# Designing a minibinder for phosphoribosyl-dephospho-CoA transferase

The starting design is a 71-residue minibinder that lays two strands and a loop against its target, phosphoribosyl-dephospho-CoA transferase from *Ligilactobacillus saerimneri*.

Target sequence: MVTYNVHDLVFFSDVTDLTYAGSCPDWVATAVMRAPVGVIRRGQAPAGMLPIGIRGSNKSQRFGAYLPVTAVTDHLTSQEIRHFGRSNRQDKMLPIWQALDQINPYLDTHQYDWGLSGSAAYELVTGIPTVNQNSDLDFIAFNQEQLTPPKAQHLLDWLNSFGPHADVQIMRGQAGFSLEDYCYHHGQGVLVKSLQGPYLSADPWNE

Starting binder: MEELKKIFEGITKDMTLEEIEEVLKKKAAELGYKLGVFNLDKETGRLRVVVQNLDEEGLWDVMIVLDEKLN

Backbone model:
Amino acid sequence: MVTYNVHDLVFFSDVTDLTYAGSCPDWVATAVMRAPVGVIRRGQAPAGMLPIGIRGSNKSQRFGAYLPVTAVTDHLTSQEIRHFGRSNRQDKMLPIWQALDQINPYLDTHQYDWGLSGSAAYELVTGIPTVNQNSDLDFIAFNQEQLTPPKAQHLLDWLNSFGPHADVQIMRGQAGFSLEDYCYHHGQGVLVKSLQGPYLSADPWNE
Amino acid sequence: MEELKKIFEGITKDMTLEEIEEVLKKKAAELGYKLGVFNLDKETGRLRVVVQNLDEEGLWDVMIVLDEKLN
């Protein structure tokens, strides 16, 4: 049984494999021709379908669609992507790559079950130039043991010490919350993203 | 982002949660967003608001967190 997690990448054959509500912008077909890949997004989907997002050439080009599981031609977990080789890095000197190379050994030595998502993951998988000098490192933390606030702050500070801003989403099943938000929510409740929408939680670890 | 901070206009910490919700829904809609969730800490006066881009079915959502200390 293949398990599809939020932030995994899936490949398919062409834009006609997608279903969606409303109209499909013209740029989607172009993006799919360039790279027929979607990101698993959080959301409800009809039986036998995956909720995916298609990324265009810029951050404002994000299109939500559904892909039949039977149309999937390849599947890459965010954990697999974090260990992708360097050949698809288009500008190997960018700070995001140097930071990733310094963070990965720590994650591996301490057996953290983290994946890579976002612009870096997309570029590593597709070879399409996506990251730049200001890009964040987006991590997905699976099976993360609960962190006390001081320990969470220490980890966040360390991750950010390599230059690029690190965004870590801590997963609890299909729900998730930000490490940074956990550190800085000021007692107001941590934003949890769930299949039923956002909510604020006083204790996101134990829900 | 600075235009989104206008969502806090007319809200004070003395308002009921129902009053705050009504104002937030109206302000979010005027700014092109949907209200997701909010929390008011009555002791500190801090109001935390989550808005989402208005979503057409099948579109990929973006969530924005806004935080302000009320008078």

On the binder's first strand, V37 rests against target P198, Y199 and L200, while N39 hydrogen-bonds to the backbone of target Q188. On the second, R46 also meets target Q188, R48 forms a salt bridge with target D181, and V50 touches target L191. In the binder's loop, W60 lies against target V39, R41, G53 and R62, and M63 against target K193 and P198.

All structures and binding effects described here are computed, not measured. Each design mutates the template, meaning the best binder so far, and is compared with it.

## 1. L47→Q and Q52→M

With L47→Q and Q52→M on the second strand, predicted affinity is lower. In the template, L47 only grazes target Q188 and Q52 leans on target P198. The variant cannot be placed reliably, so neither mutation can be singled out. Both are dropped.

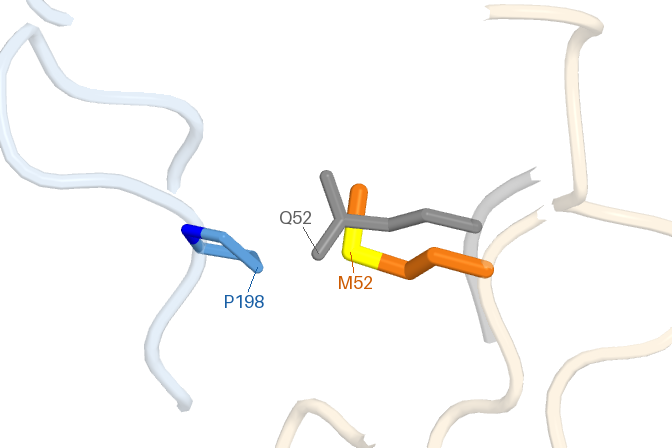
Q52→M near target P198, overlaid on the template's pose, with the old side chain gray, the new one orange and target residues blue. Each close-up shows one of several predicted models, with close polar atoms joined by dashes; the description keeps to bonds found in a majority of the models.

## 2. R48→S

Computed binding goes down with R48→S. The arginine pairs with target D181, hydrogen-bonds to the backbone of target G189, and lies along target H185, Q188 and L200. No dependable pose emerges, but a short, neutral serine presumably cannot replace that reach and charge. R48 stays.

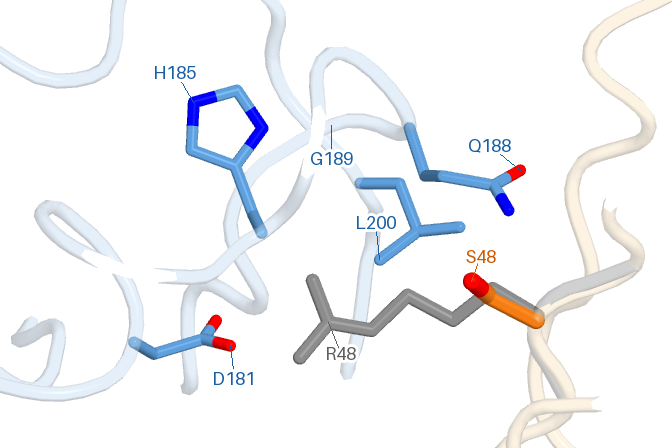
R48→S on the template's pose, among target D181, H185, Q188, G189 and L200.

## 3. V62→D and M63→Y

The loop mutations V62→D and M63→Y increase predicted affinity greatly. Where valine hardly reached target R62, aspartate forms a salt bridge with it. Tyrosine keeps methionine's contacts with target K193 and P198 and adds target L191. Elsewhere, binder L59 settles against target R41 and binder Q52 leaves target P198.

Charge pairing and a broader ring could both help, though their shares cannot be separated. This design becomes the template.

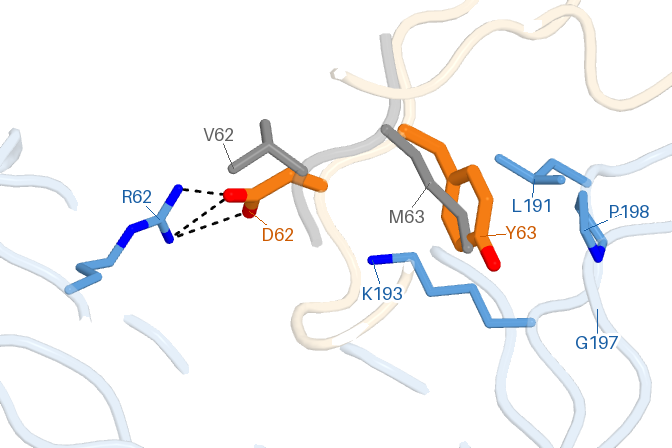
V62→D and M63→Y with target R62, L191, K193 and P198.

## 4. L59→H and D61→Y

Together, L59→H and D61→Y in the loop are computed to be unfavorable. Histidine touches target A21 and G64, and its backbone hydrogen-bonds to target R41. Binder D61 had a salt bridge to target R42 and a backbone hydrogen bond to target K193, whereas tyrosine finds no lasting partner. That loss probably outweighs the new contacts, and the template stands.

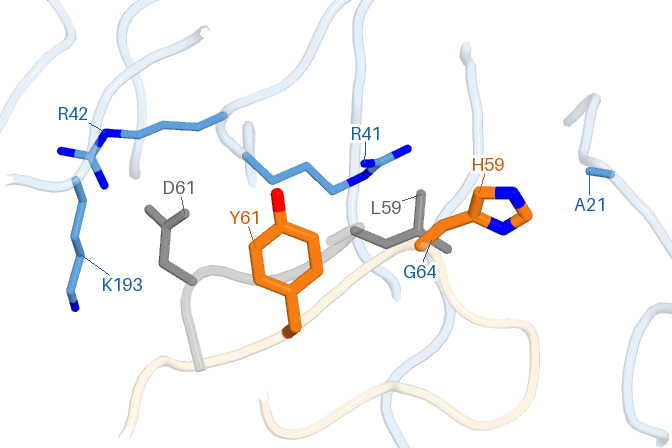
L59→H and D61→Y with target A21, R41, R42, G64 and K193.

## 5. L59→E and D67→L

Predicted affinity decreases sharply with L59→E in the loop and D67→L on the third strand. Glutamate gives up leucine's contact with target R41 and only skims target R62 and G64. Binder position 67 remains at the fringe of target Q188. Binder N39 gains a hydrogen bond to target Q188, while R48 slips off target L200. These modest shifts do not explain so large an effect. Neither mutation is kept.

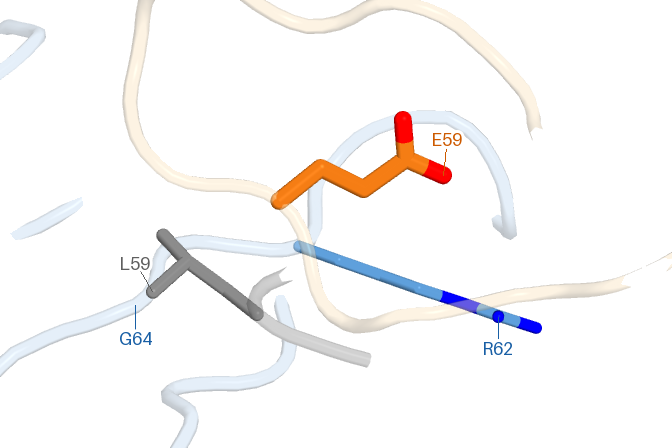
L59→E near target R62 and G64, with the template overlaid on the new pose.

## 6. R48→A

R48→A makes predicted affinity much lower. A methyl group can supply neither the salt bridge to target D181 nor arginine's long contact surface, and the variant's placement is uncertain. As with serine, the result suggests that R48 anchors the second strand, where it remains.

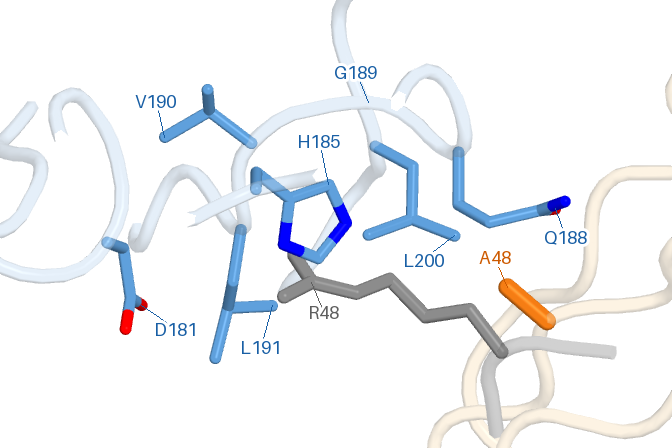
R48→A with target residues including D181, Q188, G189 and L200.

## 7. D67→E

After D67→E, computed binding is about the same. The longer acid brushes target H185 as well as Q188 but engages neither firmly, consistent with a conservative change at the interface's rim. The template keeps D67.

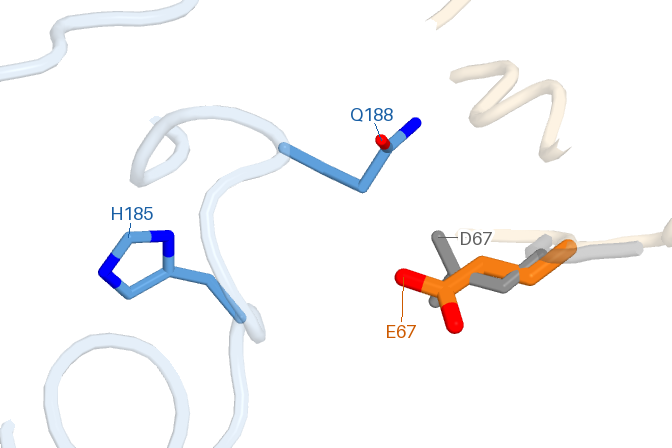
D67→E beside target H185 and Q188.

## 8. D61→E and D67→M

Combining D61→E with D67→M is computed to be strongly unfavorable. The variant has no trustworthy pose. Glutamate preserves the charge of binder D61, but its extra length may spoil the fit to target R42 and K193. Methionine, replacing an acid near target Q188, could also be responsible. Both are discarded.

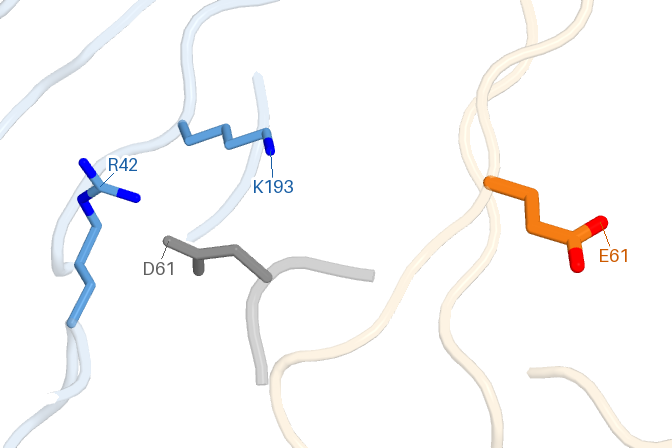
D61→E on the template's pose, near target R42 and K193.

## 9. R46→Y

Computed binding goes up with R46→Y on the second strand. Arginine held target Q188 through a backbone hydrogen bond; tyrosine instead rests against target H186, plausibly a good match between rings. Target Q188 now nestles against binder N39 and hydrogen-bonds with binder D67, although R48 loses contact with target H185 and L59 eases off target R41. Y46 joins the template.

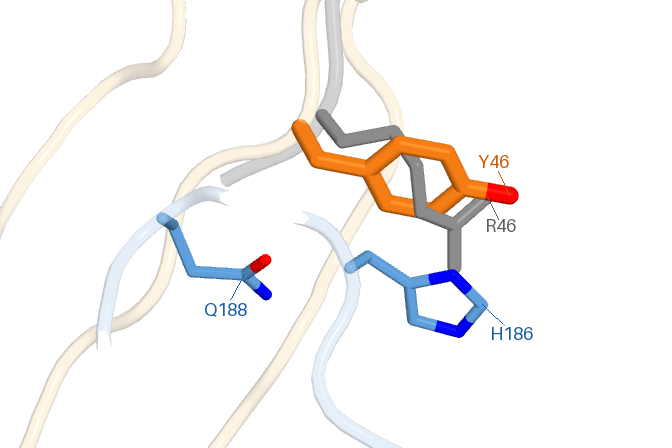
R46→Y beside target H186 and Q188.

## 10. G36→L and V37→A

With G36→L and V37→A on the first strand, predicted affinity is higher. Leucine covers target P198, which glycine scarcely reached, while alanine largely withdraws from target P198, Y199 and L200. Binder V50 gains contact with target P198, binder D41 meets target G187, and T44 hydrogen-bonds to the backbone of target H186.

Shifting nonpolar bulk along the strand may let the sheet sit better, though neither mutation is tested alone. Both enter the template.

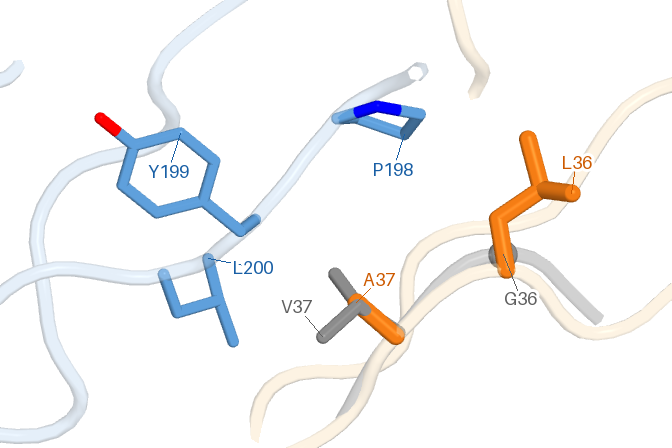
G36→L and V37→A with target P198, Y199 and L200.

## 11. F38→Y and D61→Y

Predicted affinity decreases when F38→Y accompanies D61→Y. On the first strand, either ring at position 38 merely grazes target L200. Y61 again forfeits the bonds to target R42 and K193. Nearby, binder E56 loses its salt bridge to target R62, L59 loses its backbone hydrogen bond to target R41, and W60 trades target G64 for R55. The disturbed loop is the likelier cause, and the template is unchanged.

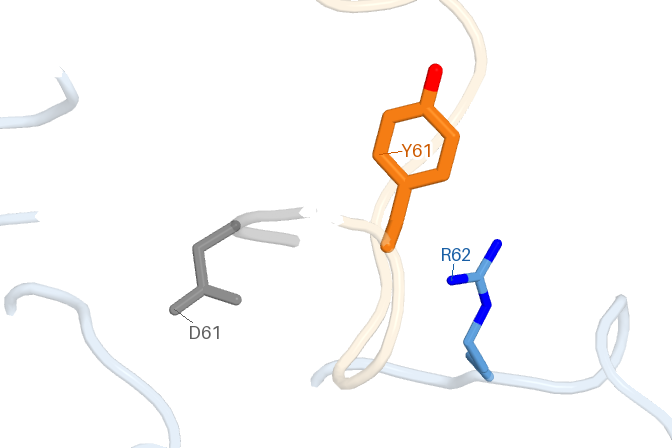
D61→Y near target R62, with the template overlaid on the new pose.

## 12. D55→N

The loop mutation D55→N is computed to be unfavorable. Neither residue has a persistent target partner, so contacts do not explain the result. Removing a negative charge from a loop that faces several target arginines might matter. D55 is retained.

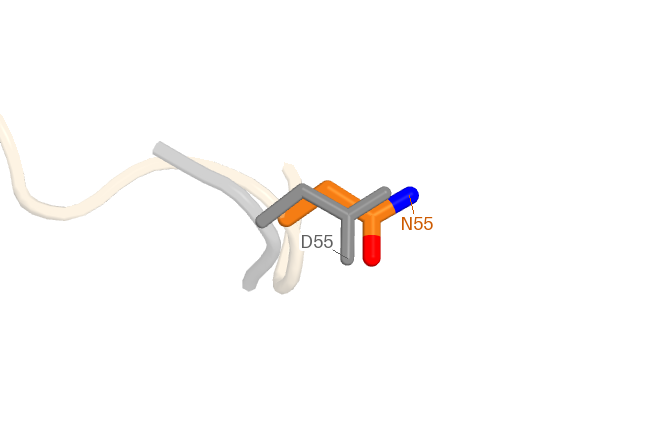
D55→N, with no target residue close enough to draw.

## 13. N39→Y and D41→G

N39→Y and D41→G on the first strand send computed binding far down. Tyrosine still touches target Q188 but lacks asparagine's hydrogen bond to its backbone, and glycine leaves target G187. Binder T44, V50 and W60 lose contact with target H186, P198 and R41, respectively. New contacts from Y46 to target Q188 and W60 to target I54 apparently cannot compensate. Either mutation could be the cause, and neither is kept.

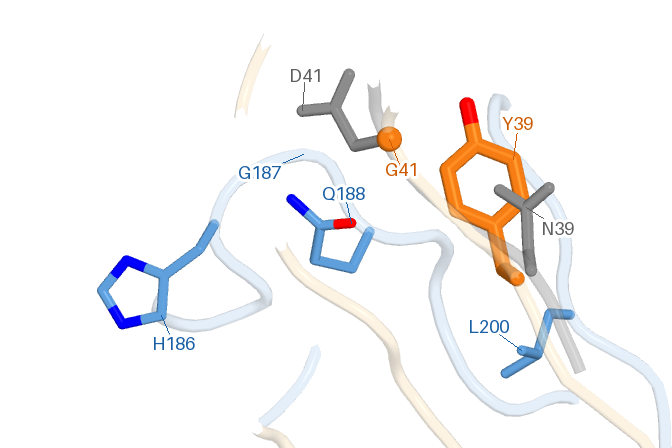
N39→Y and D41→G with target H186, G187, Q188 and L200.

## 14. L36→M and L59→E

For L36→M with L59→E, predicted affinity is lower. Methionine covers target P198 as leucine did. Glutamate lies against target R41 but without the earlier backbone hydrogen bond, while binder T44 releases target H186 and W60 leaves target G64. Both designs containing E59 fare worse, which casts suspicion on it without isolating it. The template stands.

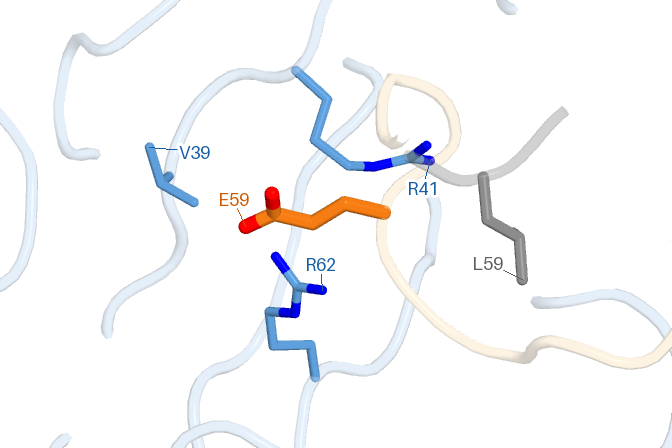
L59→E near target V39, R41 and R62, with the template overlaid on the new pose.

## 15. D61→F and D67→L

Computed binding goes down steeply with D61→F and D67→L. No reliable pose is available, but nonpolar side chains cannot reproduce D61's salt bridge to target R42 or D67's hydrogen bond to target Q188, which is a likely explanation. Both aspartates stay.

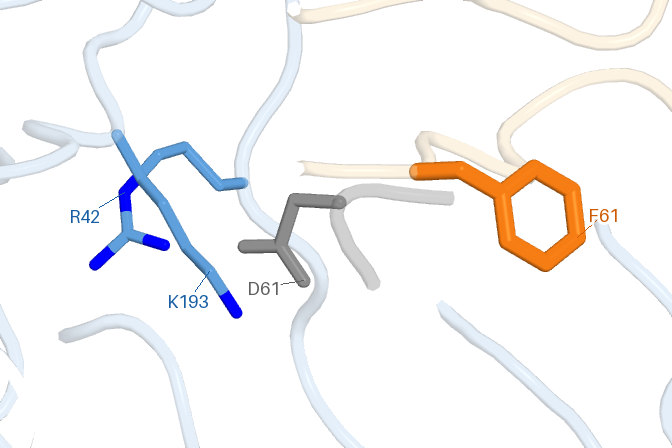
D61→F on the template's pose, near target R42 and K193.

## 16. L36→W

L36→W leaves predicted affinity essentially unchanged. Tryptophan spreads from target P198 onto G197, and binder A37 closes on target L200, but T44 loses its hydrogen bond to target H186. The gains and the loss may cancel, and the template keeps leucine.

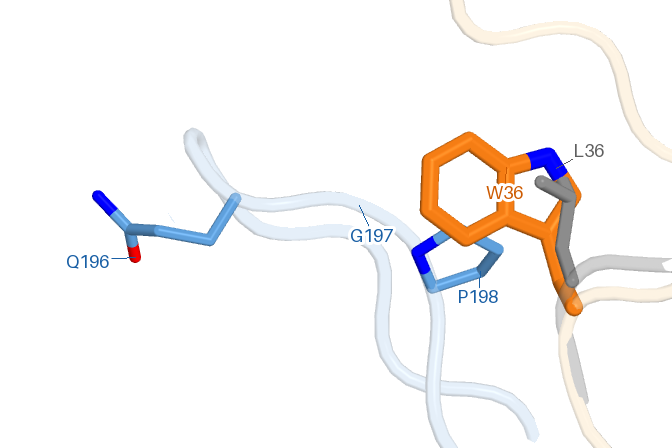
L36→W beside target Q196, G197 and P198.

## 17. D61→M

With D61→M, predicted affinity is much lower. Methionine abandons target R42 and K193 and only brushes target R62. Binder E56, L59 and W60 also lose their respective links to target R62, R41 and G64. This single mutation isolates position 61 and suggests that aspartate both pairs with the target and organizes the surrounding loop. D61 stays.

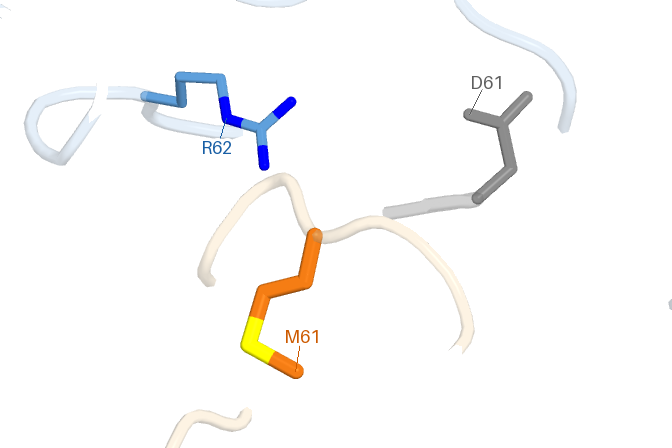
D61→M near target R62, with the template overlaid on the new pose.

## What this target wants from a binder

Design 10 is the best overall, with predicted affinity far higher than the start. It carries G36→L, V37→A, R46→Y, V62→D and M63→Y.

Final binder: MEELKKIFEGITKDMTLEEIEEVLKKKAAELGYKLLAFNLDKETGYLRVVVQNLDEEGLWDDYIVLDEKLN

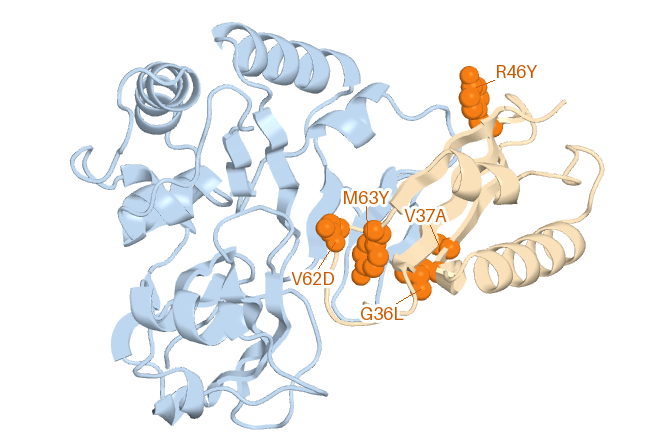
The final complex, with the target pale blue, the binder pale orange and side chains that differ from the start as orange spheres.

The predictions favor an acidic binder loop against the target's basic patch, with D61 engaging target R42 and K193, and E56 and D62 pairing with target R62. Aromatic side chains accompany them: W60 against target R41 and R62 through G64, and Y63 against target K193 and P198.

Along the strands, they favor a long, positive R48 for target D181, an aromatic Y46 for target H186, and small polar residues at binder positions 39, 41, 44 and 67 around target H186 through Q188. Nonpolar L36 and V50 cover target P198, with a small alanine at position 37; extra bulk at 36 brings no predicted gain.

The clearest things to avoid in the predictions are shortening R48, replacing D61 and neutralizing D55. Changing N39 and D41 together also lowers computed binding, as does every pair that replaces L59, so an extra acid in the loop is no guarantee of a gain.